Biochemist: The target is peptidase M22 glycoprotease from Thermotogaceae: MKIFAIDTSTDTLVIAYSNEQNILTLNYRGVEKHASKIGPLVHEFLNMADVNKGSIDLFGCGVGPGSLTGLRIGIAFIQGMAHAFSKNVVAVTSSEVVAANFLYHQGEIVIVKKAREGYVYIACYKENTEMLKPSVMEFEKAKHFVQTLNNPIVVGDAKKLFEHIAQTAPDELEAIRGEVLLNKVFEKIKSKSILKPHELEPLYLQKSIAEMNFEKRKSKG

The starting nanobody, numbered sequentially, is: DVQLVESGGGLVQAGGSLRLSCAASGFTFSSYSIYWGRQAPGKGREWVSGIFTDPNATAYASSVKGRFTISRDNAKNTLYLQMNNLKPEDTALYYCAKPRDPGDYNLGGPASFYWGQGTQVTVSS

Co-folded model of the target and the binder:
Amino acid sequence: MKIFAIDTSTDTLVIAYSNEQNILTLNYRGVEKHASKIGPLVHEFLNMADVNKGSIDLFGCGVGPGSLTGLRIGIAFIQGMAHAFSKNVVAVTSSEVVAANFLYHQGEIVIVKKAREGYVYIACYKENTEMLKPSVMEFEKAKHFVQTLNNPIVVGDAKKLFEHIAQTAPDELEAIRGEVLLNKVFEKIKSKSILKPHELEPLYLQKSIAEMNFEKRKSKG
Amino acid sequence: DVQLVESGGGLVQAGGSLRLSCAASGFTFSSYSIYWGRQAPGKGREWVSGIFTDPNATAYASSVKGRFTISRDNAKNTLYLQMNNLKPEDTALYYCAKPRDPGDYNLGGPASFYWGQGTQVTVSS
Repeated sequence: MKIFAIDTSTDTLVIAYSNEQNILTLNYRGVEKHASKIGPLVHEFLNMADVNKGSIDLFGCGVGPGSLTGLRIGIAFIQGMAHAFSKNVVAVTSSEVVAANFLYHQGEIVIVKKAREGYVYIACYKENTEMLKPSVMEFEKAKHFVQTLNNPIVVGDAKKLFEHIAQTAPDELEAIRGEVLLNKVFEKIKSKSILKPHELEPLYLQKSIAEMNFEKRKSKG
Repeated sequence: DVQLVESGGGLVQAGGSLRLSCAASGFTFSSYSIYWGRQAPGKGREWVSGIFTDPNATAYASSVKGRFTISRDNAKNTLYLQMNNLKPEDTALYYCAKPRDPGDYNLGGPASFYWGQGTQVTVSS
């Protein structure tokens, strides 16, 4: 099976391809914006791999949480490619990809990313089990949640907010790795979590914050 | 004529290092992505690494990522592969490759590359 996947949730553009024999990955962290680079880089990448775009069986896409502008660019690109060749897509959360960097850690892996002022995106995994699905949480509630864990490692661009409560991981372990992204796509294929291109969308960004604000009004009311 | 000449292969013990070079001529080197491939005895060709026209864009096969580093010197028309922590499974004929002209050849195809003759790398345990 031939799979092409990208993640644009961070300032690093991740491109990955798998066939029966090889995995090829590219990470790009340049001075130019994702919008101007994604097309040319994918073209050069697939040309190097000697891959006809129509021969790709399925497309994977990181859906966040992360940079909203970056996510929109990556999702639109995958939708366009998959639609043009009448192929399906798989959505992979950036949190589950990052958690997989800690395959041998026996405790909790807490992924925290910056959200609106006073909030973080948070997810928690332990031994490949989702303990807290990716969600938006007020910082003080997130801090309390982390304090209840047994042996947490905190990772992500908001990890410094938690450094006095729990061990934090080095920056290298918060990377989106193309190999891990592809492995998560394979897992989603096996579980039949396959989407049409138009069903691909960013994870939780605006609705979760609005839901929390709505719940605050009800609890005060 | 397009010419790609690899050098720097040899015999090395596991854990050792080698640096391969590919001298290029007959085309505007800086205008092309250039890559390394390899072929082990009894196996098909596989990609190893590529360096793109944007110098910040490099690609690696997962089997070599973190151990091998691709680079280019456009002033010398030379492609390099620094190979560290070599393993017996890295034993292969290593060759550099140039894609054909970029025009409308975005569609792919099996005859899309010019290849060098290769340089032998043998890693003993």

Structural biologist: All structures here are computed, and the binding effects estimated from them have not been tested experimentally.

Biochemist: What does F52H do in the binder's CDR2?

Structural biologist: It brings a large predicted loss. Phe52 rests against target Leu26, Glu44, Phe45 and Met48, a mostly hydrophobic patch that probably suits a polar imidazole poorly. The variant cannot be placed reliably on the target.

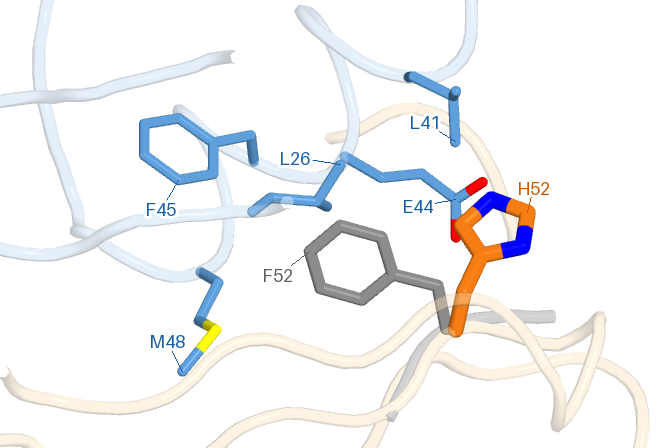
F52H is overlaid on the parent's pose near target Leu26, Phe45 and Met48, with the old side chain gray, the new one orange and target residues blue. Only one of the repeated predictions is pictured each time, with dashes for its possible hydrogen bonds; some don't hold up in repeat predictions, and the text doesn't count them.

Biochemist: And F52R/F113H, which also reaches into CDR3?

Structural biologist: The predicted effect is strongly negative, with no dependable binding mode. Burying a charge in that patch is a plausible cause, though the binder also gives up Phe113, which lies against target Asp50.

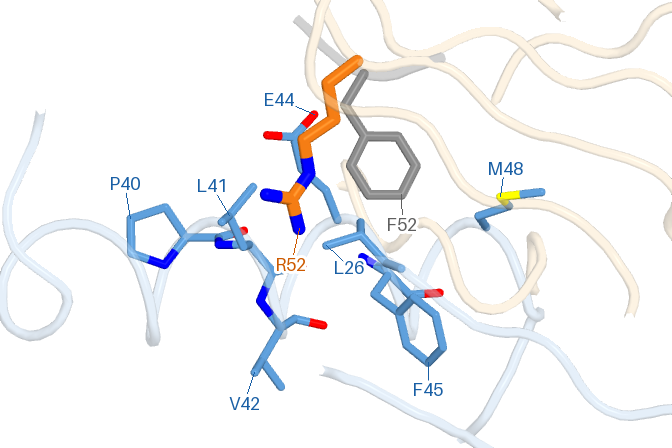
F52R is overlaid on the parent's pose near target Leu26, Glu44, Phe45 and Met48.

Biochemist: What about P99L in CDR3?

Structural biologist: The predicted effect is neutral, so the parent stays. Both proline and leucine only graze target Asn47. Elsewhere, backbone hydrogen bonds form with target Asn27 and Asp50, perhaps offsetting a lost bond to Glu44 and lost packing on Met48.

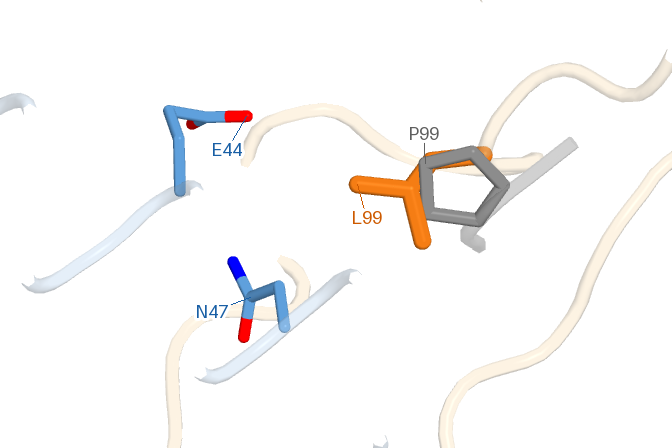
P99L is shown with target Glu44 and Asn47.

Biochemist: How does S33R/L107K/P110G fare, across CDR1 and CDR3?

Structural biologist: It is predicted to destabilize the complex greatly, leaving its arrangement uncertain. In the parent, Ser33 hydrogen-bonds to target Glu44, while Leu107 and Pro110 make only glancing contact. Arginine might crowd the interface or glycine loosen the loop, but the effects cannot be separated.

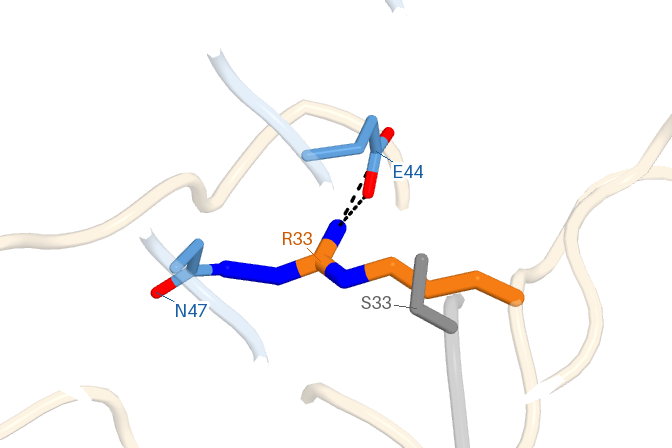
S33R is shown with target Glu44 and Asn47.

Biochemist: What comes of Y35V/T58D, in CDR1 and CDR2?

Structural biologist: Predicted binding is essentially unchanged, and neither edit is kept. Valine preserves the tyrosine's contact with target Met48. Binder Asp58 pairs its backbone with target Asn27, while binder Asp54 loses its hydrogen bond to target Tyr28.

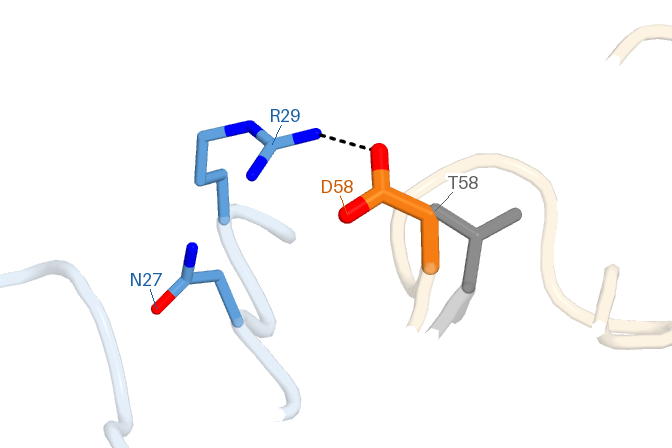
T58D is shown with target Asn27 and Arg29.

Biochemist: And N56F/P99S, in CDR2 and CDR3?

Structural biologist: That is a large predicted loss. The parent's Asn56 lies against target Tyr28, and its Pro99 brushes target Asn47. Without a trustworthy model of the new complex, the contacts cannot say which edit is responsible.

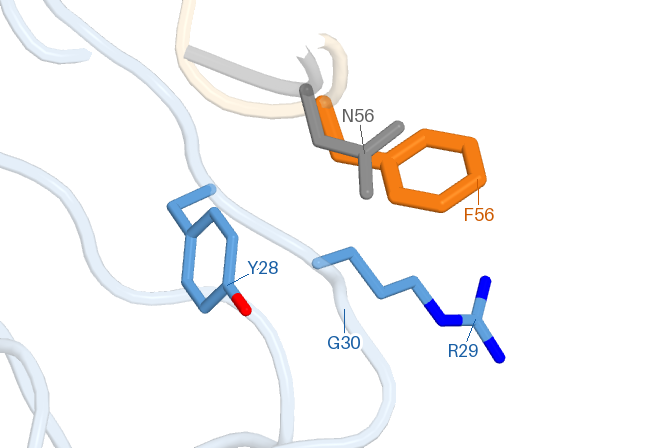
N56F is shown with target Tyr28, Arg29 and Gly30.

Biochemist: What does A111P do in CDR3?

Structural biologist: The predicted effect is positive, and this becomes the parent. Alanine has no stable target contact, whereas proline settles against target Asp50 and may also stiffen the loop. Binder Ala57 gains contact with target Tyr28, although binder Phe52 loses target Met48.

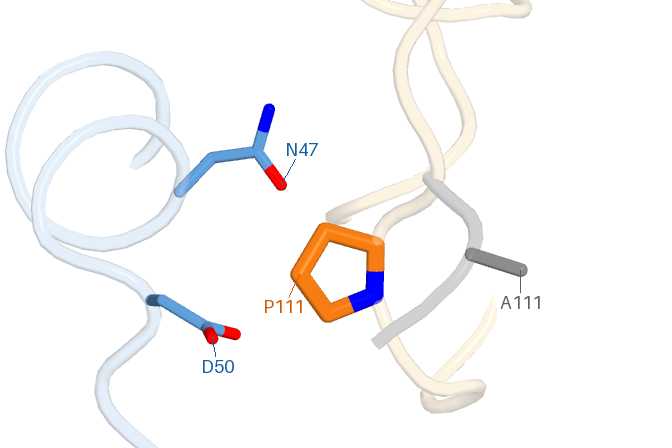
A111P is shown near target Asn47 and Asp50, with the old binder overlaid on the new pose.

Biochemist: How about S33I/N56D?

Structural biologist: The pair is predicted to destabilize the complex severely, and no clear docking emerges. Isoleucine cannot reproduce serine's hydrogen bond to target Glu44, and aspartate puts a charge beside target Tyr28. Either could matter.

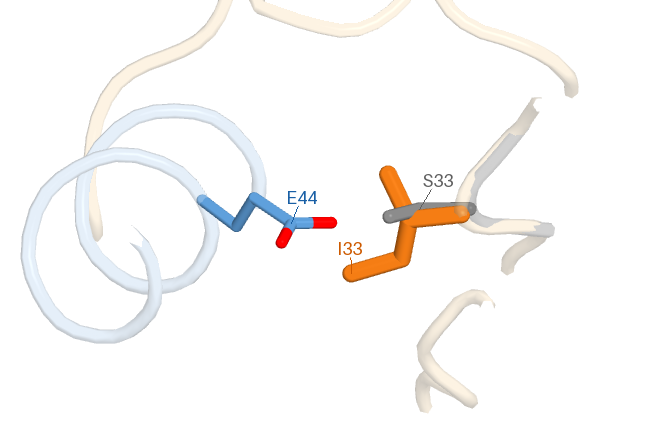
S33I is overlaid on the parent's pose beside target Glu44.

Biochemist: What happens with R100E/D101Y in CDR3?

Structural biologist: A large predicted loss follows, with no reliable placement. Neither original residue touches the target consistently in this parent, so direct contacts do not explain it.

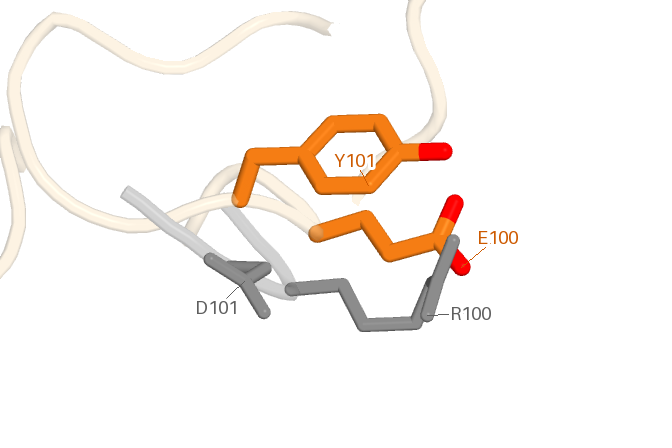
R100E/D101Y is shown with no target residue close enough to draw.

Biochemist: And Y105L/N106D/F113H, in the same loop?

Structural biologist: This trial gives a predicted gain, and all three edits carry forward. Binder positions 105 and 106 let go of target His43, and 105 also leaves Asn47. However, where Phe113 only skims target Asn47, His113 hydrogen-bonds to its backbone and lies against target Met48 and Asp50. A polar ring may suit that edge, though no edit is isolated here. Binder Ser33 also trades its bond to target Glu44 for contact with Met48.

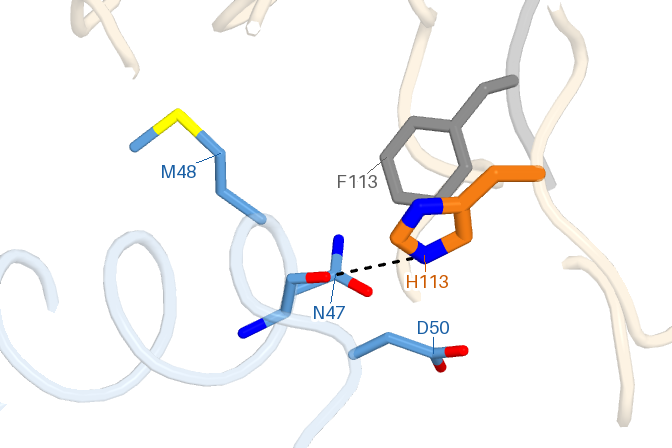
F113H is shown with target Asn47, Met48 and Asp50.

Biochemist: What does S33I/H113S do to that parent?

Structural biologist: Its predicted effect is strongly negative, and the binding geometry is unresolved. Serine is probably too short to replace histidine's contacts with target Asn47, Met48 and Asp50, while branched isoleucine may fit poorly beside Met48.

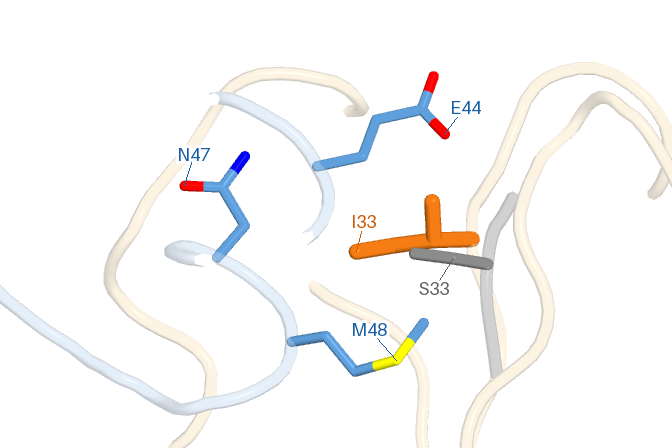
S33I is shown with target Glu44, Asn47 and Met48.

Biochemist: How does G50M/N56Y/A57Y fare in CDR2?

Structural biologist: It is predicted to destabilize the complex greatly. The parent's Gly50 sits close to target Met48, and its Asn56 and Ala57 are beside target Tyr28. Enlarging all three may overfill the interface, but there is no convincing pose to confirm that.

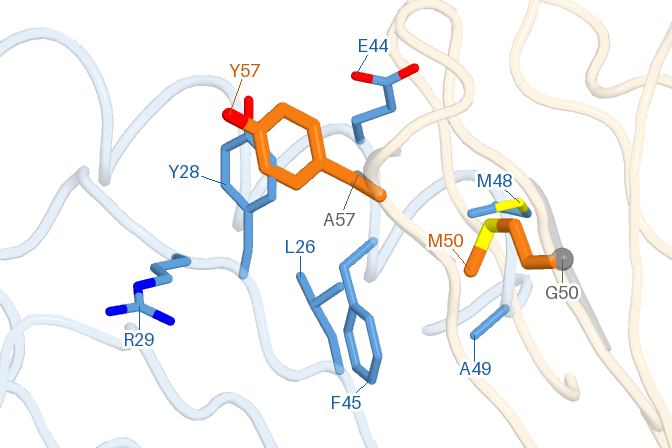
G50M/A57Y is overlaid on the parent's pose near target Leu26, Tyr28, Phe45 and Met48.

Biochemist: What about R100K/D104L in CDR3?

Structural biologist: The predicted loss is large. In this parent, Arg100 makes a backbone hydrogen bond to target Asn47 and a salt bridge with Asp50. Lysine retains neither despite its charge, and binder His113 loses its hold on target Asn47 and Met48. Position 104 has no lasting contact either way, but could act indirectly.

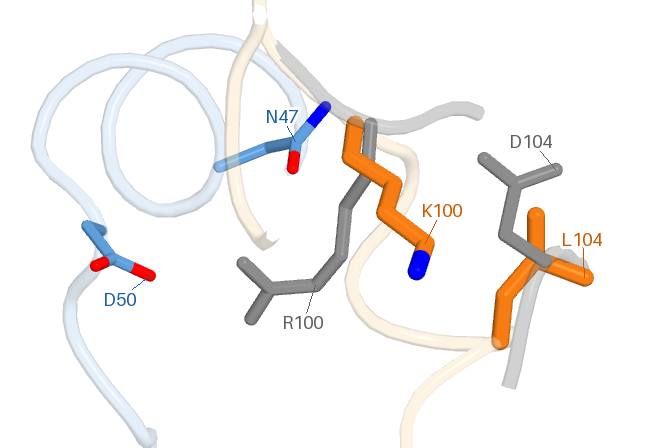
R100K/D104L is shown with target Asn47 and Asp50.

Biochemist: What does P99L do on the current parent?

Structural biologist: Here the predicted effect is negative, so it is dropped. Proline contacts target Met48, whereas leucine lies against Asn47. Binder Ser33 regains its bond to target Glu44, but binder Thr53 loses its hydrogen bonding there, possibly a poor exchange.

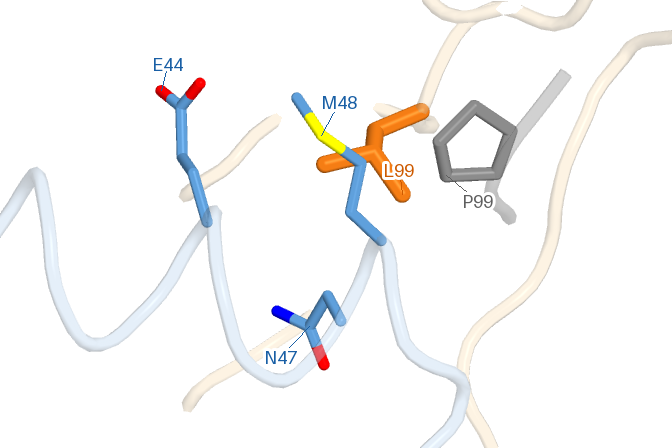
P99L is shown with target Glu44, Asn47 and Met48.

Biochemist: And S33G/P99L?

Structural biologist: Together they are predicted to stabilize the complex, and both enter the parent. Gly33 hardly reaches target Glu44, while Leu99 now spans target Glu44, Asn47 and Met48. Since leucine alone is unfavorable on the same parent, removing the serine side chain plausibly makes room for it. Binder framework Trp47 also shifts from target Met48 toward Tyr17, Asn22 and Ile23.

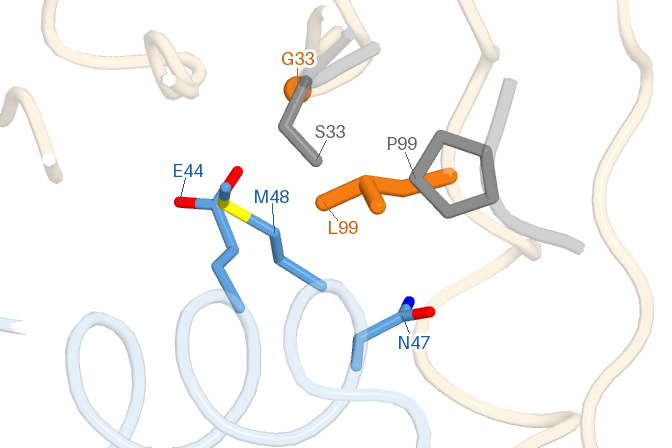
S33G/P99L is shown with target Glu44, Asn47 and Met48.

Biochemist: What comes of Y35I in CDR1?

Structural biologist: There is little predicted change, and tyrosine stays. Isoleucine still meets target Met48, as valine does earlier, suggesting that an aromatic ring is unnecessary. Binder Leu99 loses target Glu44 and Asn47, while binder His113 gains packing on Asn47.

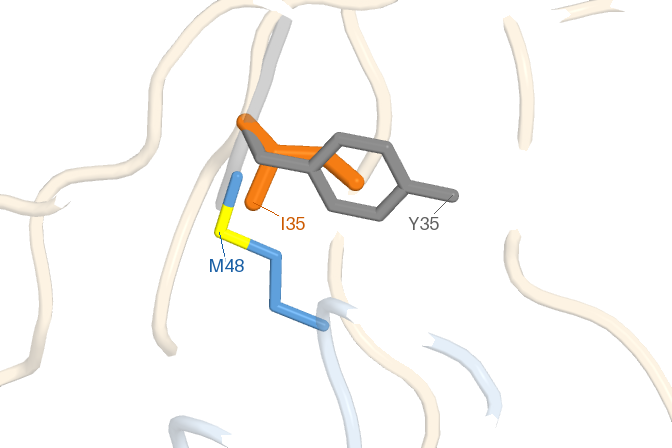
Y35I is shown with target Met48.

Biochemist: How about I34M/L99P, in CDR1 and CDR3?

Structural biologist: The predicted effect is strongly negative, with no credible pose. Restoring proline removes the leucine covering target Glu44, Asn47 and Met48, perhaps leaving a gap beside binder Gly33. Binder Ile34 has no persistent target contact, but methionine could disturb the nanobody's own packing.

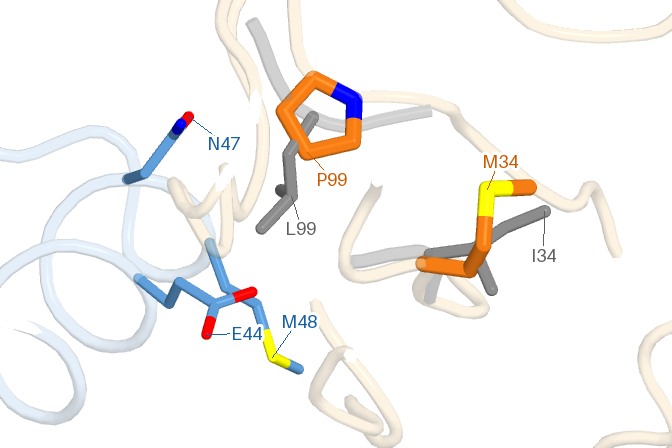
I34M/L99P is overlaid on the parent's pose near target Glu44, Asn47 and Met48.

Biochemist: Which design comes out best overall?

Structural biologist: The one carrying S33G/P99L/Y105L/N106D/A111P/F113H, a large predicted gain over the start, with a confidently modeled interface: DVQLVESGGGLVQAGGSLRLSCAASGFTFSSYGIYWGRQAPGKGREWVSGIFTDPNATAYASSVKGRFTISRDNAKNTLYLQMNNLKPEDTALYYCAKLRDPGDLDLGGPPSHYWGQGTQVTVSS

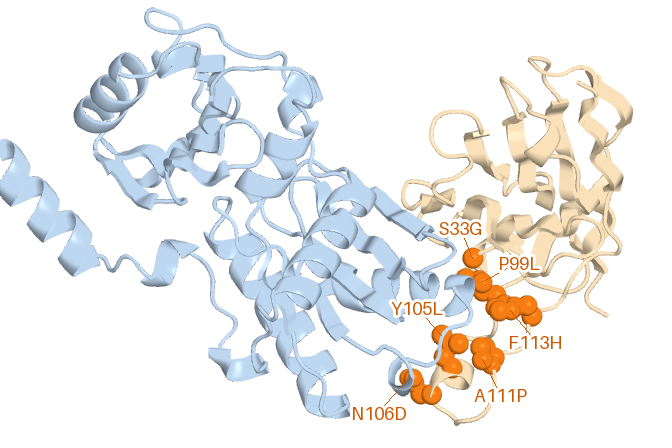
The final complex shows the target in pale blue, the binder in pale orange and the changed side chains as orange spheres.

Biochemist: What does this target want from a binder?

Structural biologist: The predictions favor hydrophobic cover for target Leu26, Phe45 and Met48, shared among binder Phe52, Ala59 and position 35, where tyrosine, valine or isoleucine serves. In the framework, Trp47 lies across target Tyr17 and Leu24, Tyr60 and Ser62 pair their backbones with target Thr25 and Ile23, and Lys65 forms a salt bridge with target Glu179. Binder Thr53 and Asp54 hydrogen-bond to target Glu44 and Tyr28. No trial varies those framework or polar positions.

Along the target helix bearing Asn47, the models favor Leu99 paired with Gly33, and a CDR3 with Arg100, Pro111 and a hydrogen-bonding His113, the last introduced alongside Leu105 and Asp106. They disfavor polar or charged replacements for Phe52. Combined edits also argue, less directly, against bulk at binder positions 33, 50, 56 and 57, and against replacing Arg100.